Engineer: How does a nanobody grip a surface where greasy side chains lie among acidic ones? The target is immunity protein 8 of a bacterial polymorphic toxin system.

Target sequence: MNAELKRVHSPDIYNLKSYHPECSDSFCFLLQAMIGPAGEDGEESFDIEICTPKWIESHLEINDVLIGVHYLIVREYSYQKIIHSIEKFLLGCSGASWGEVAKKVSKLGFWEFEAHKDVGP

Starting nanobody: QVQLQESGGGLVQPGGSLRLSCAASGFNVNRRAMSWVRQAPGEGREWVSGINADGGRKDYADSVKGRFTIARDNVKNTLYLLMDSLKSDDTAVYYCAKSYGFTIPRNAGVYDSWGQGTQVTVSS

Predicted starting complex, target first:
């Protein structure tokens, strides 16, 4: 069983294909990668923060620490580079079941089912 | 040290309004995504509303859309939840939560700091 990128969308960016950031080298937005079994119906959400180094630096205080999981770091916005980078990562995400595949995919993006919903104090 | 302290809860009649506040220290509220999460007695936690670090997106659970408004004051370093048209189903402890990321996580599993909570009780 192999992972397949079914589609992408962002609650922050109306149209990812036509997006032009105000600052070409400073932005951060949420990308929701919809990924499922290759050649089968079904998809699940894997959340990835698409950020530039300049954005991170301007939002990271001198004494602050960022735990940098599920980031795709880019120097500029390119829809095609983002898609190709995700698809390249997915080439290594295979297994006997969707659960096994999804665990591997979850190294790239926050899997919607990883935390089982109830987390906190 | 990051600290979050909620206030502004209380007892209110159905249809009433409250403003919750979350005073933050140890970080600036515009550096991370922030959310309000609530927990009713005997229930799991429910994400209510969130705001991105840059303030560019605010989002709400379907159960509160049109009634609740999230807001932020970067000078006072405070997050707000303005609650209008309150219903008995809104009775819960309301928590302020800091994400480790910059954009709103819809799932509650990615918060690294929580306040102590403030009780909101809506009674007829």
């Amino acid at each position: 069983m192999n992972a397949e990128l079914k589609r992408v969308h962002s609650p922050d960016i109306y149209n990812l294909k036509s997006y032009h950031p105000e600052c070409s080298d400073s932005f951060c937005f949420l990308l929701q990668a919809m990924i499922g079994p290759a050649g089968e119906d079904g998809e699940e959400s894997f959340d990835i923060e698409i950020c530039t180094p300049k954005w991170i630096e301007s939002h990271l205080e001198i004494n602050d620490v960022l735990i940098g999981v599920h980031y795709l770091i880019v120097r500029e916005y390119s829809y095609q580079k983002i898609i190709h980078s995700i698809e390249k990562f997915l080439l290594g995400c295979s297994g006997a079941s969707w659960g096994e595949v999804a665990k591997k995919v979850s190294k790239l993006g926050f899997w919607e089912f990883e935390a089982h919903k109830d987390v906190g104090p | 040290q990051v600290q979050l302290q909620e206030s502004g809860g209380g007892l209110v009649q159905p249809g009433g309004s409250l403003r919750l506040s979350c005073a933050a220290s140890g970080f600036n509220v515009n550096r991370r995504a922030m959310s309000w999460v609530r927990q009713a007695p005997g229930e799991g936690r429910e994400w209510v509303s969130g705001i991105n670090a840059d303030g560019g997106r605010k989002d709400y659970a379907d159960s509160v859309k049109g009634r609740f408004t999230i807001a932020r004051d970067n000078v006072k370093n405070t997050l707000y939840l303005l609650m209008d048209s309150l219903k008995s189903d809104d009775t819960a402890v309301y928590y302020c939560a800091k994400s480790y990321g910059f954009t709103i996580p819809r799932n509650a599993g990615v918060y690294d700091s929580w306040g102590q909570g403030t009780q909101v009780t809506v009674s007829s």

Analyst: It has to cover the nonpolar patches without burying charges unpaired. Every structure and binding effect discussed here is computed, not measured. Numbering runs sequentially along each chain, not by an antibody scheme, and each mutant is compared with the parent, the best design so far.

Engineer: Binder R32, in CDR1, forms a salt bridge with target D64 and hydrogen-bonds to the backbone of target H59. What does R32Y do?

Analyst: It brings a large predicted loss, with no reliable pose. Tyrosine probably cannot replace the positive charge facing that aspartate.

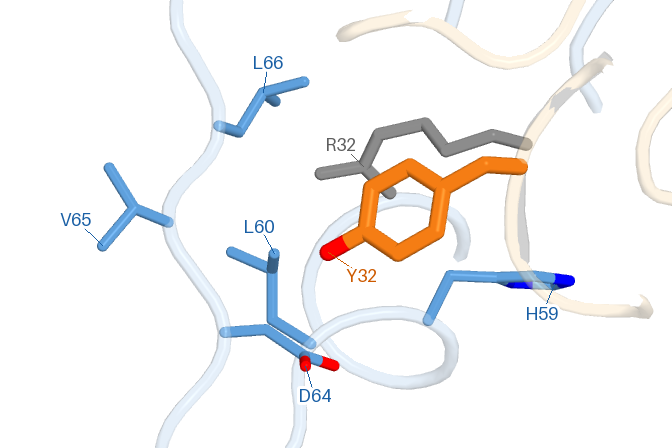
R32Y near target H59, D64 and V65, with the old side chain gray, the new one orange and target residues blue. Dashes in these pictures mark polar contacts in a single prediction; only those that persist from model to model count as bonds in the text.

Engineer: And N30D/F102M? Binder N30 grazes target H59. In CDR3, F102 nestles among target C28, C51, W55, H59, L66 and Y71, its backbone hydrogen-bonding to target E49.

Analyst: The predicted loss is large, and the binder's placement becomes uncertain. That pocket may need a ring, but the two substitutions cannot be judged separately.

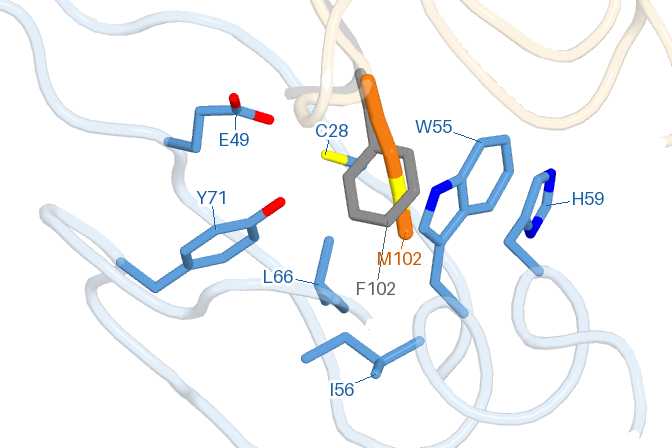
F102M among target C28, W55, H59, L66 and Y71.

Engineer: N52F replaces a CDR2 asparagine that hydrogen-bonds to target D12. What follows?

Analyst: A predicted loss, without a dependable structure. Phenylalanine cannot make that bond and may crowd the site.

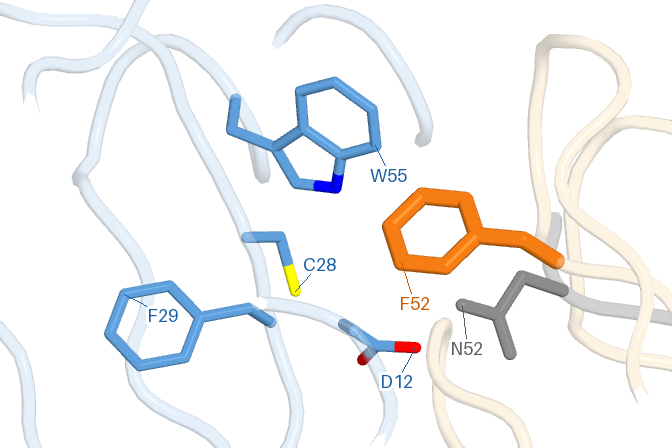
N52F beside target D12, F29 and W55.

Engineer: What about G109Y in CDR3, where the glycine only brushes target V119?

Analyst: The prediction is essentially unchanged. The tyrosine lies against target F110 and H116, while binder N28 loses its hydrogen bond to target E61. Extra contact need not mean improvement.

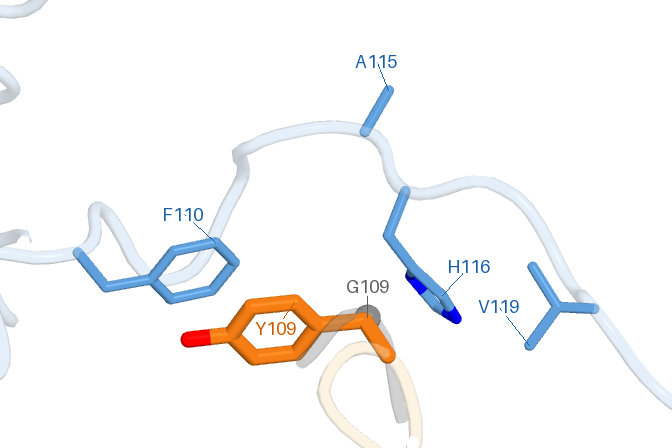
G109Y near target F110, H116 and V119.

Engineer: Binder T103 touches target F29, L30 and E49, and hydrogen-bonds to that glutamate. How does T103F fare?

Analyst: It gives a predicted loss and no trustworthy pose. Threonine probably suits this mixed spot by offering both a methyl and a hydroxyl in little space.

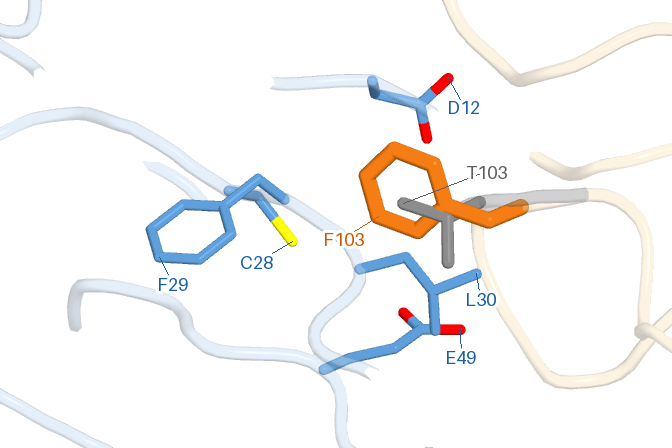
T103F beside target F29, L30 and E49.

Engineer: Y100F takes the hydroxyl off a CDR3 ring resting on target V69. Does that matter?

Analyst: Predicted binding stays about level. The phenylalanine meets target I67, suggesting that the ring alone serves this nonpolar patch.

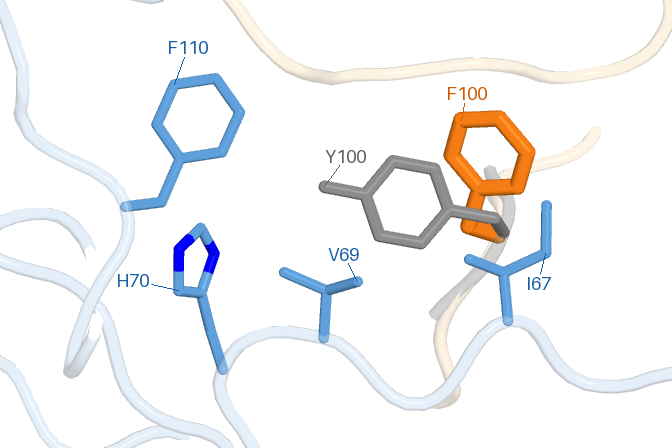
Y100F near target I67 and V69.

Engineer: R57K/T103E changes the threonine facing target E49, along with a CDR2 arginine that lies against target P11 and salt-bridges to target D12. What happens?

Analyst: This mutant shows a large predicted loss, with no clear docking position. Repulsion between the new glutamate and target E49 is plausible, though the lysine may contribute.

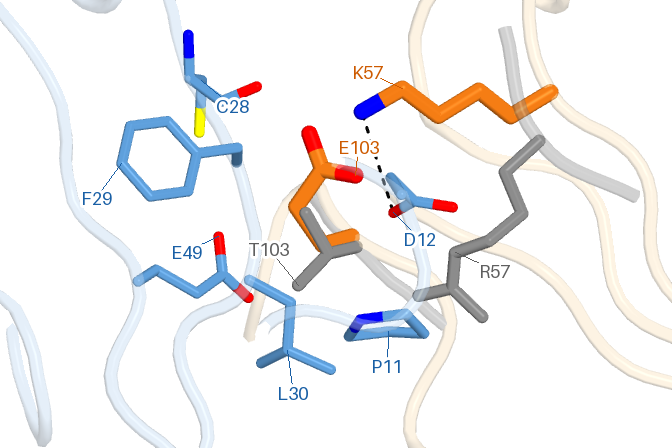
R57K/T103E with target P11, D12, L30 and E49.

Engineer: Binder N107, in CDR3, leans on target F110. What does N107S change?

Analyst: Little, by the prediction. Serine keeps that contact, so a small polar residue seems interchangeable with the asparagine. Binder N28 loses its bond to target E61.

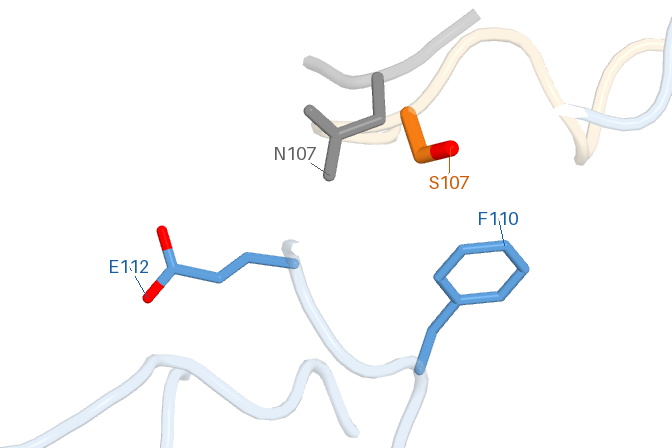
N107S beside target F110 and E112.

Engineer: And N30V/A108L? Binder N30 skims target H59, and binder A108 has no lasting contact.

Analyst: The pair is neutral in the prediction. Neither new side chain steadily engages the target, which may be why. Binder T103 picks up target C28, while binder N28 and N52 lose their hydrogen bonds.

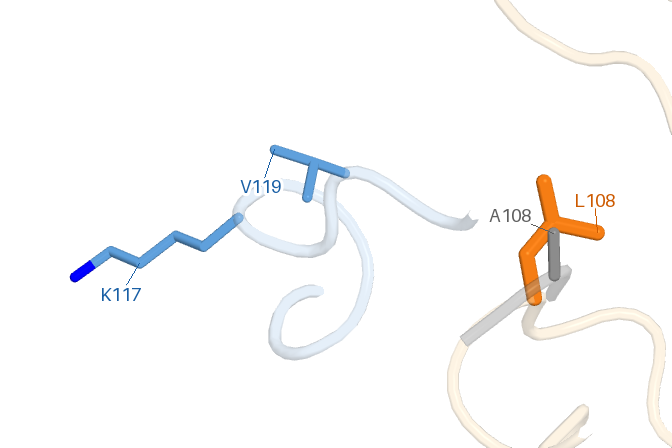
A108L near target K117 and V119.

Engineer: G101A/F102G alters the pocket phenylalanine and the glycine before it, which lightly touches target E49 and Y71. What is the result?

Analyst: A predicted loss, with the complex left uncertain. Emptying the pocket is the likely cause, although the alanine's effect is not isolated.

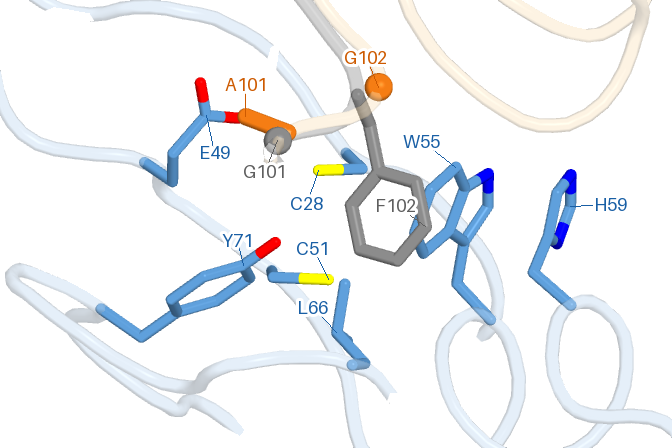
G101A/F102G with target E49, W55, L66 and Y71.

Engineer: How about R57V, at the arginine contacting target P11 and D12?

Analyst: There is no appreciable predicted change. Valine still touches target D12, and binder R106 now salt-bridges to it and reaches target P11 and L30, perhaps compensating. Hydrogen bonds from binder R31 and N52 disappear.

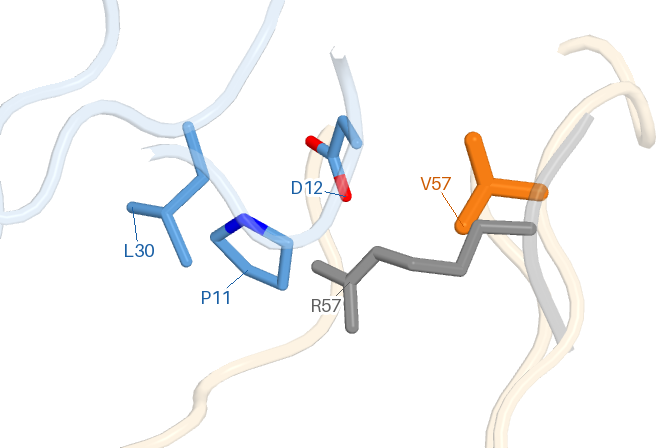
R57V near target P11, D12 and L30.

Engineer: And R57Y, replacing that same partner of target D12?

Analyst: Here a loss is predicted, and no convincing pose emerges. Valine also removes the charge, so the bulky, rigid ring is the likelier problem.

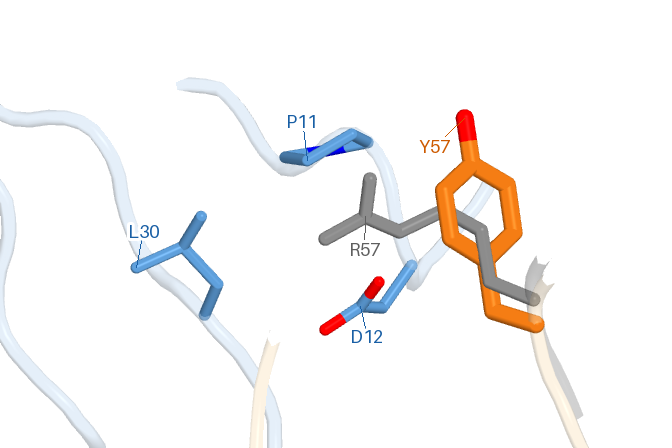
R57Y near target P11, D12 and L30.

Engineer: F102W enlarges the ring that sits among target W55, H59, L66 and their neighbours. How does it do?

Analyst: It comes out as a predicted loss, leaving the starting design as the parent. Tryptophan keeps the pocket's packing, adds target I56 and hydrogen-bonds to the backbone of target H59, but the backbone bond to target E49 goes. Binder V110 also leaves target F110, while binder Y111 meets target V119. The larger ring may displace the loop.

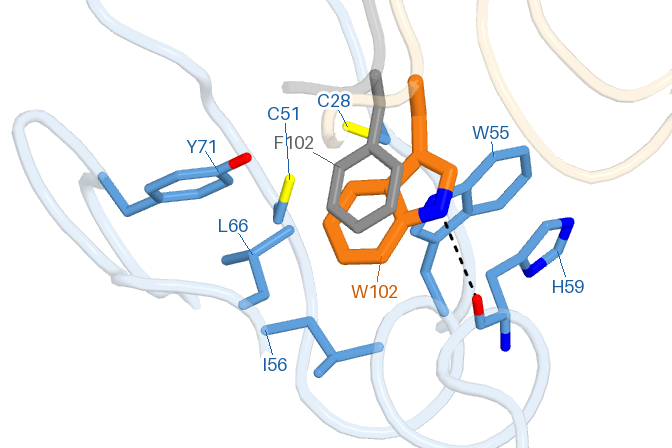
F102W among target W55, I56, H59, L66 and Y71.

Engineer: What of D54G/N107R? Binder D54, in CDR2, rests on target W55, and binder N107 on target F110.

Analyst: This is a predicted gain, and the mutant becomes the parent. R107 salt-bridges to target D47, hydrogen-bonds to target S45 and lies against target E112, while G54 merely grazes target H59. Among other shifts, binder R32 moves its hydrogen bond from the backbone of target H59 to that of V65, and binder N52 releases target D12. Arginine plausibly supplies reach and charge that asparagine and serine lack, though this pair alone cannot assign credit.

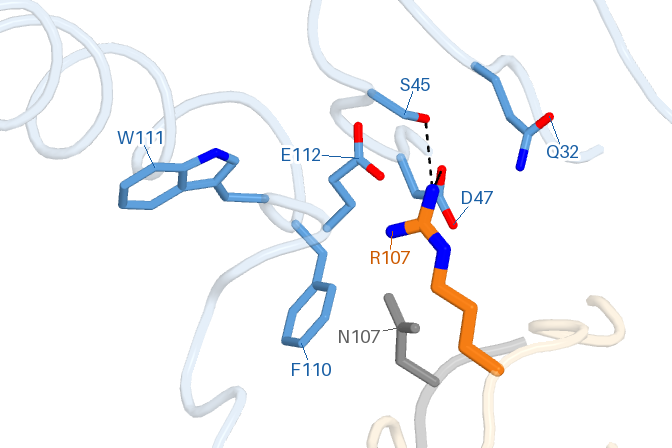
N107R with target S45, D47, F110 and E112.

Engineer: On that parent, G101K replaces the glycine just brushing target E49 and Y71. What is the effect?

Analyst: The prediction shows a gain, so the lysine is carried forward. It lies along target E49 and hydrogen-bonds to the backbone of target V69. Binder R107 adds packing with target D47 and F110, though binder R106 loses a salt bridge to target D12. A long, positive side chain probably suits this acidic edge of the pocket.

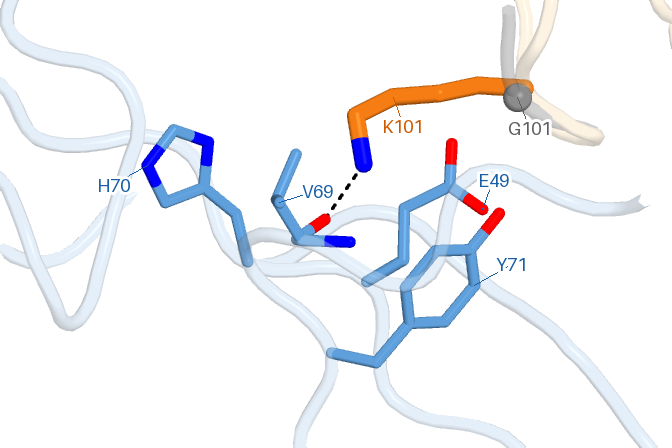
G101K beside target E49, V69 and Y71.

Engineer: Binder P105, in CDR3, makes no persistent target contact. What does P105I do?

Analyst: It yields a predicted gain and joins the parent. Isoleucine settles against target L30 and D47. Elsewhere, binder V37 meets target V119, and binder N52 and R57 recover contacts with target D12 and P11 respectively, while binder R32, T103 and R106 shed contacts. Added nonpolar burial may explain it, as may freeing the backbone from proline.

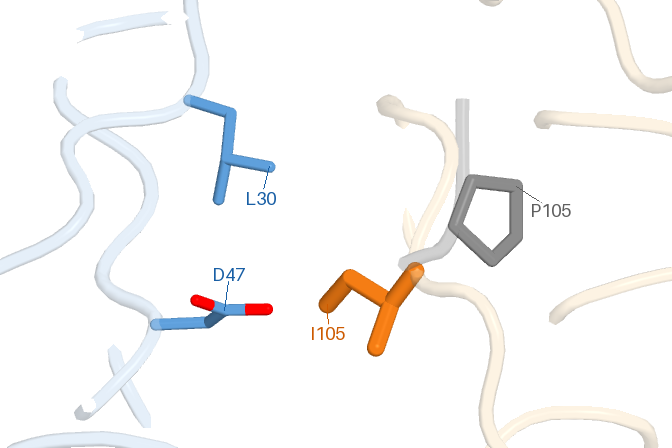
P105I beside target L30 and D47.

Engineer: G54D restores the aspartate where the glycine now skims target H59. How does it compare?

Analyst: Predicted binding is about the same, so the parent keeps glycine. The aspartate touches target W55 and H59, binder F102 adds contact with target E49, and binder R31 loses its bond to the backbone of target S58. This suggests that N107R drove the earlier paired gain.

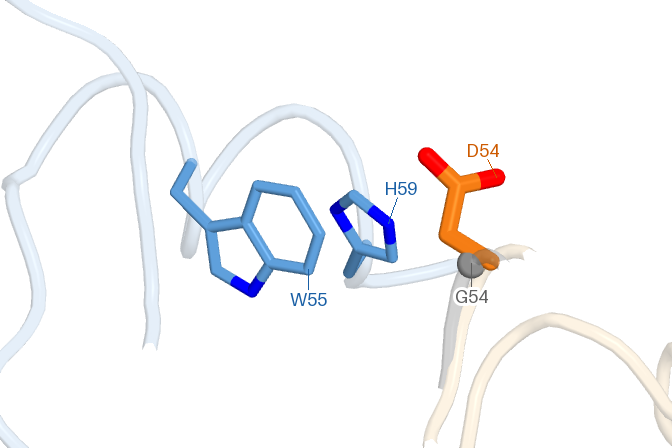
G54D near target W55 and H59.

Engineer: Which design is best overall?

Analyst: The one carrying D54G/G101K/P105I/N107R, with a large predicted gain over the start and a confidently modelled interface.

Final sequence: QVQLQESGGGLVQPGGSLRLSCAASGFNVNRRAMSWVRQAPGEGREWVSGINAGGGRKDYADSVKGRFTIARDNVKNTLYLLMDSLKSDDTAVYYCAKSYKFTIIRRAGVYDSWGQGTQVTVSS

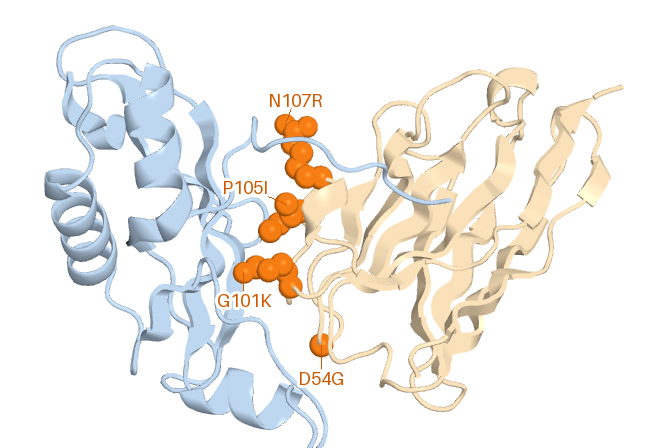
The whole final complex, with the target pale blue, the binder pale orange and side chains that differ from the start as orange spheres.

Engineer: So what does this target want from a binder?

Analyst: The predictions favor a CDR3 with phenylalanine at 102 in the pocket around target W55, L66 and Y71, a small hydroxyl-bearing residue at 103 facing target E49, and a branched nonpolar one at 105 against target L30. Around these, they favor long, positive side chains near acids: binder R32 by target D64, binder K101 by target E49, and binder R107 by target D47 and E112, although its salt bridge is absent from the final model. Binder positions 54, 100, 108 and 109 tolerate the substitutions tried. The predictions argue against aromatic replacements at binder 32, 52, 57 and 103, against enlarging the ring at 102 and, less certainly, against removing that ring or placing an acid at 103.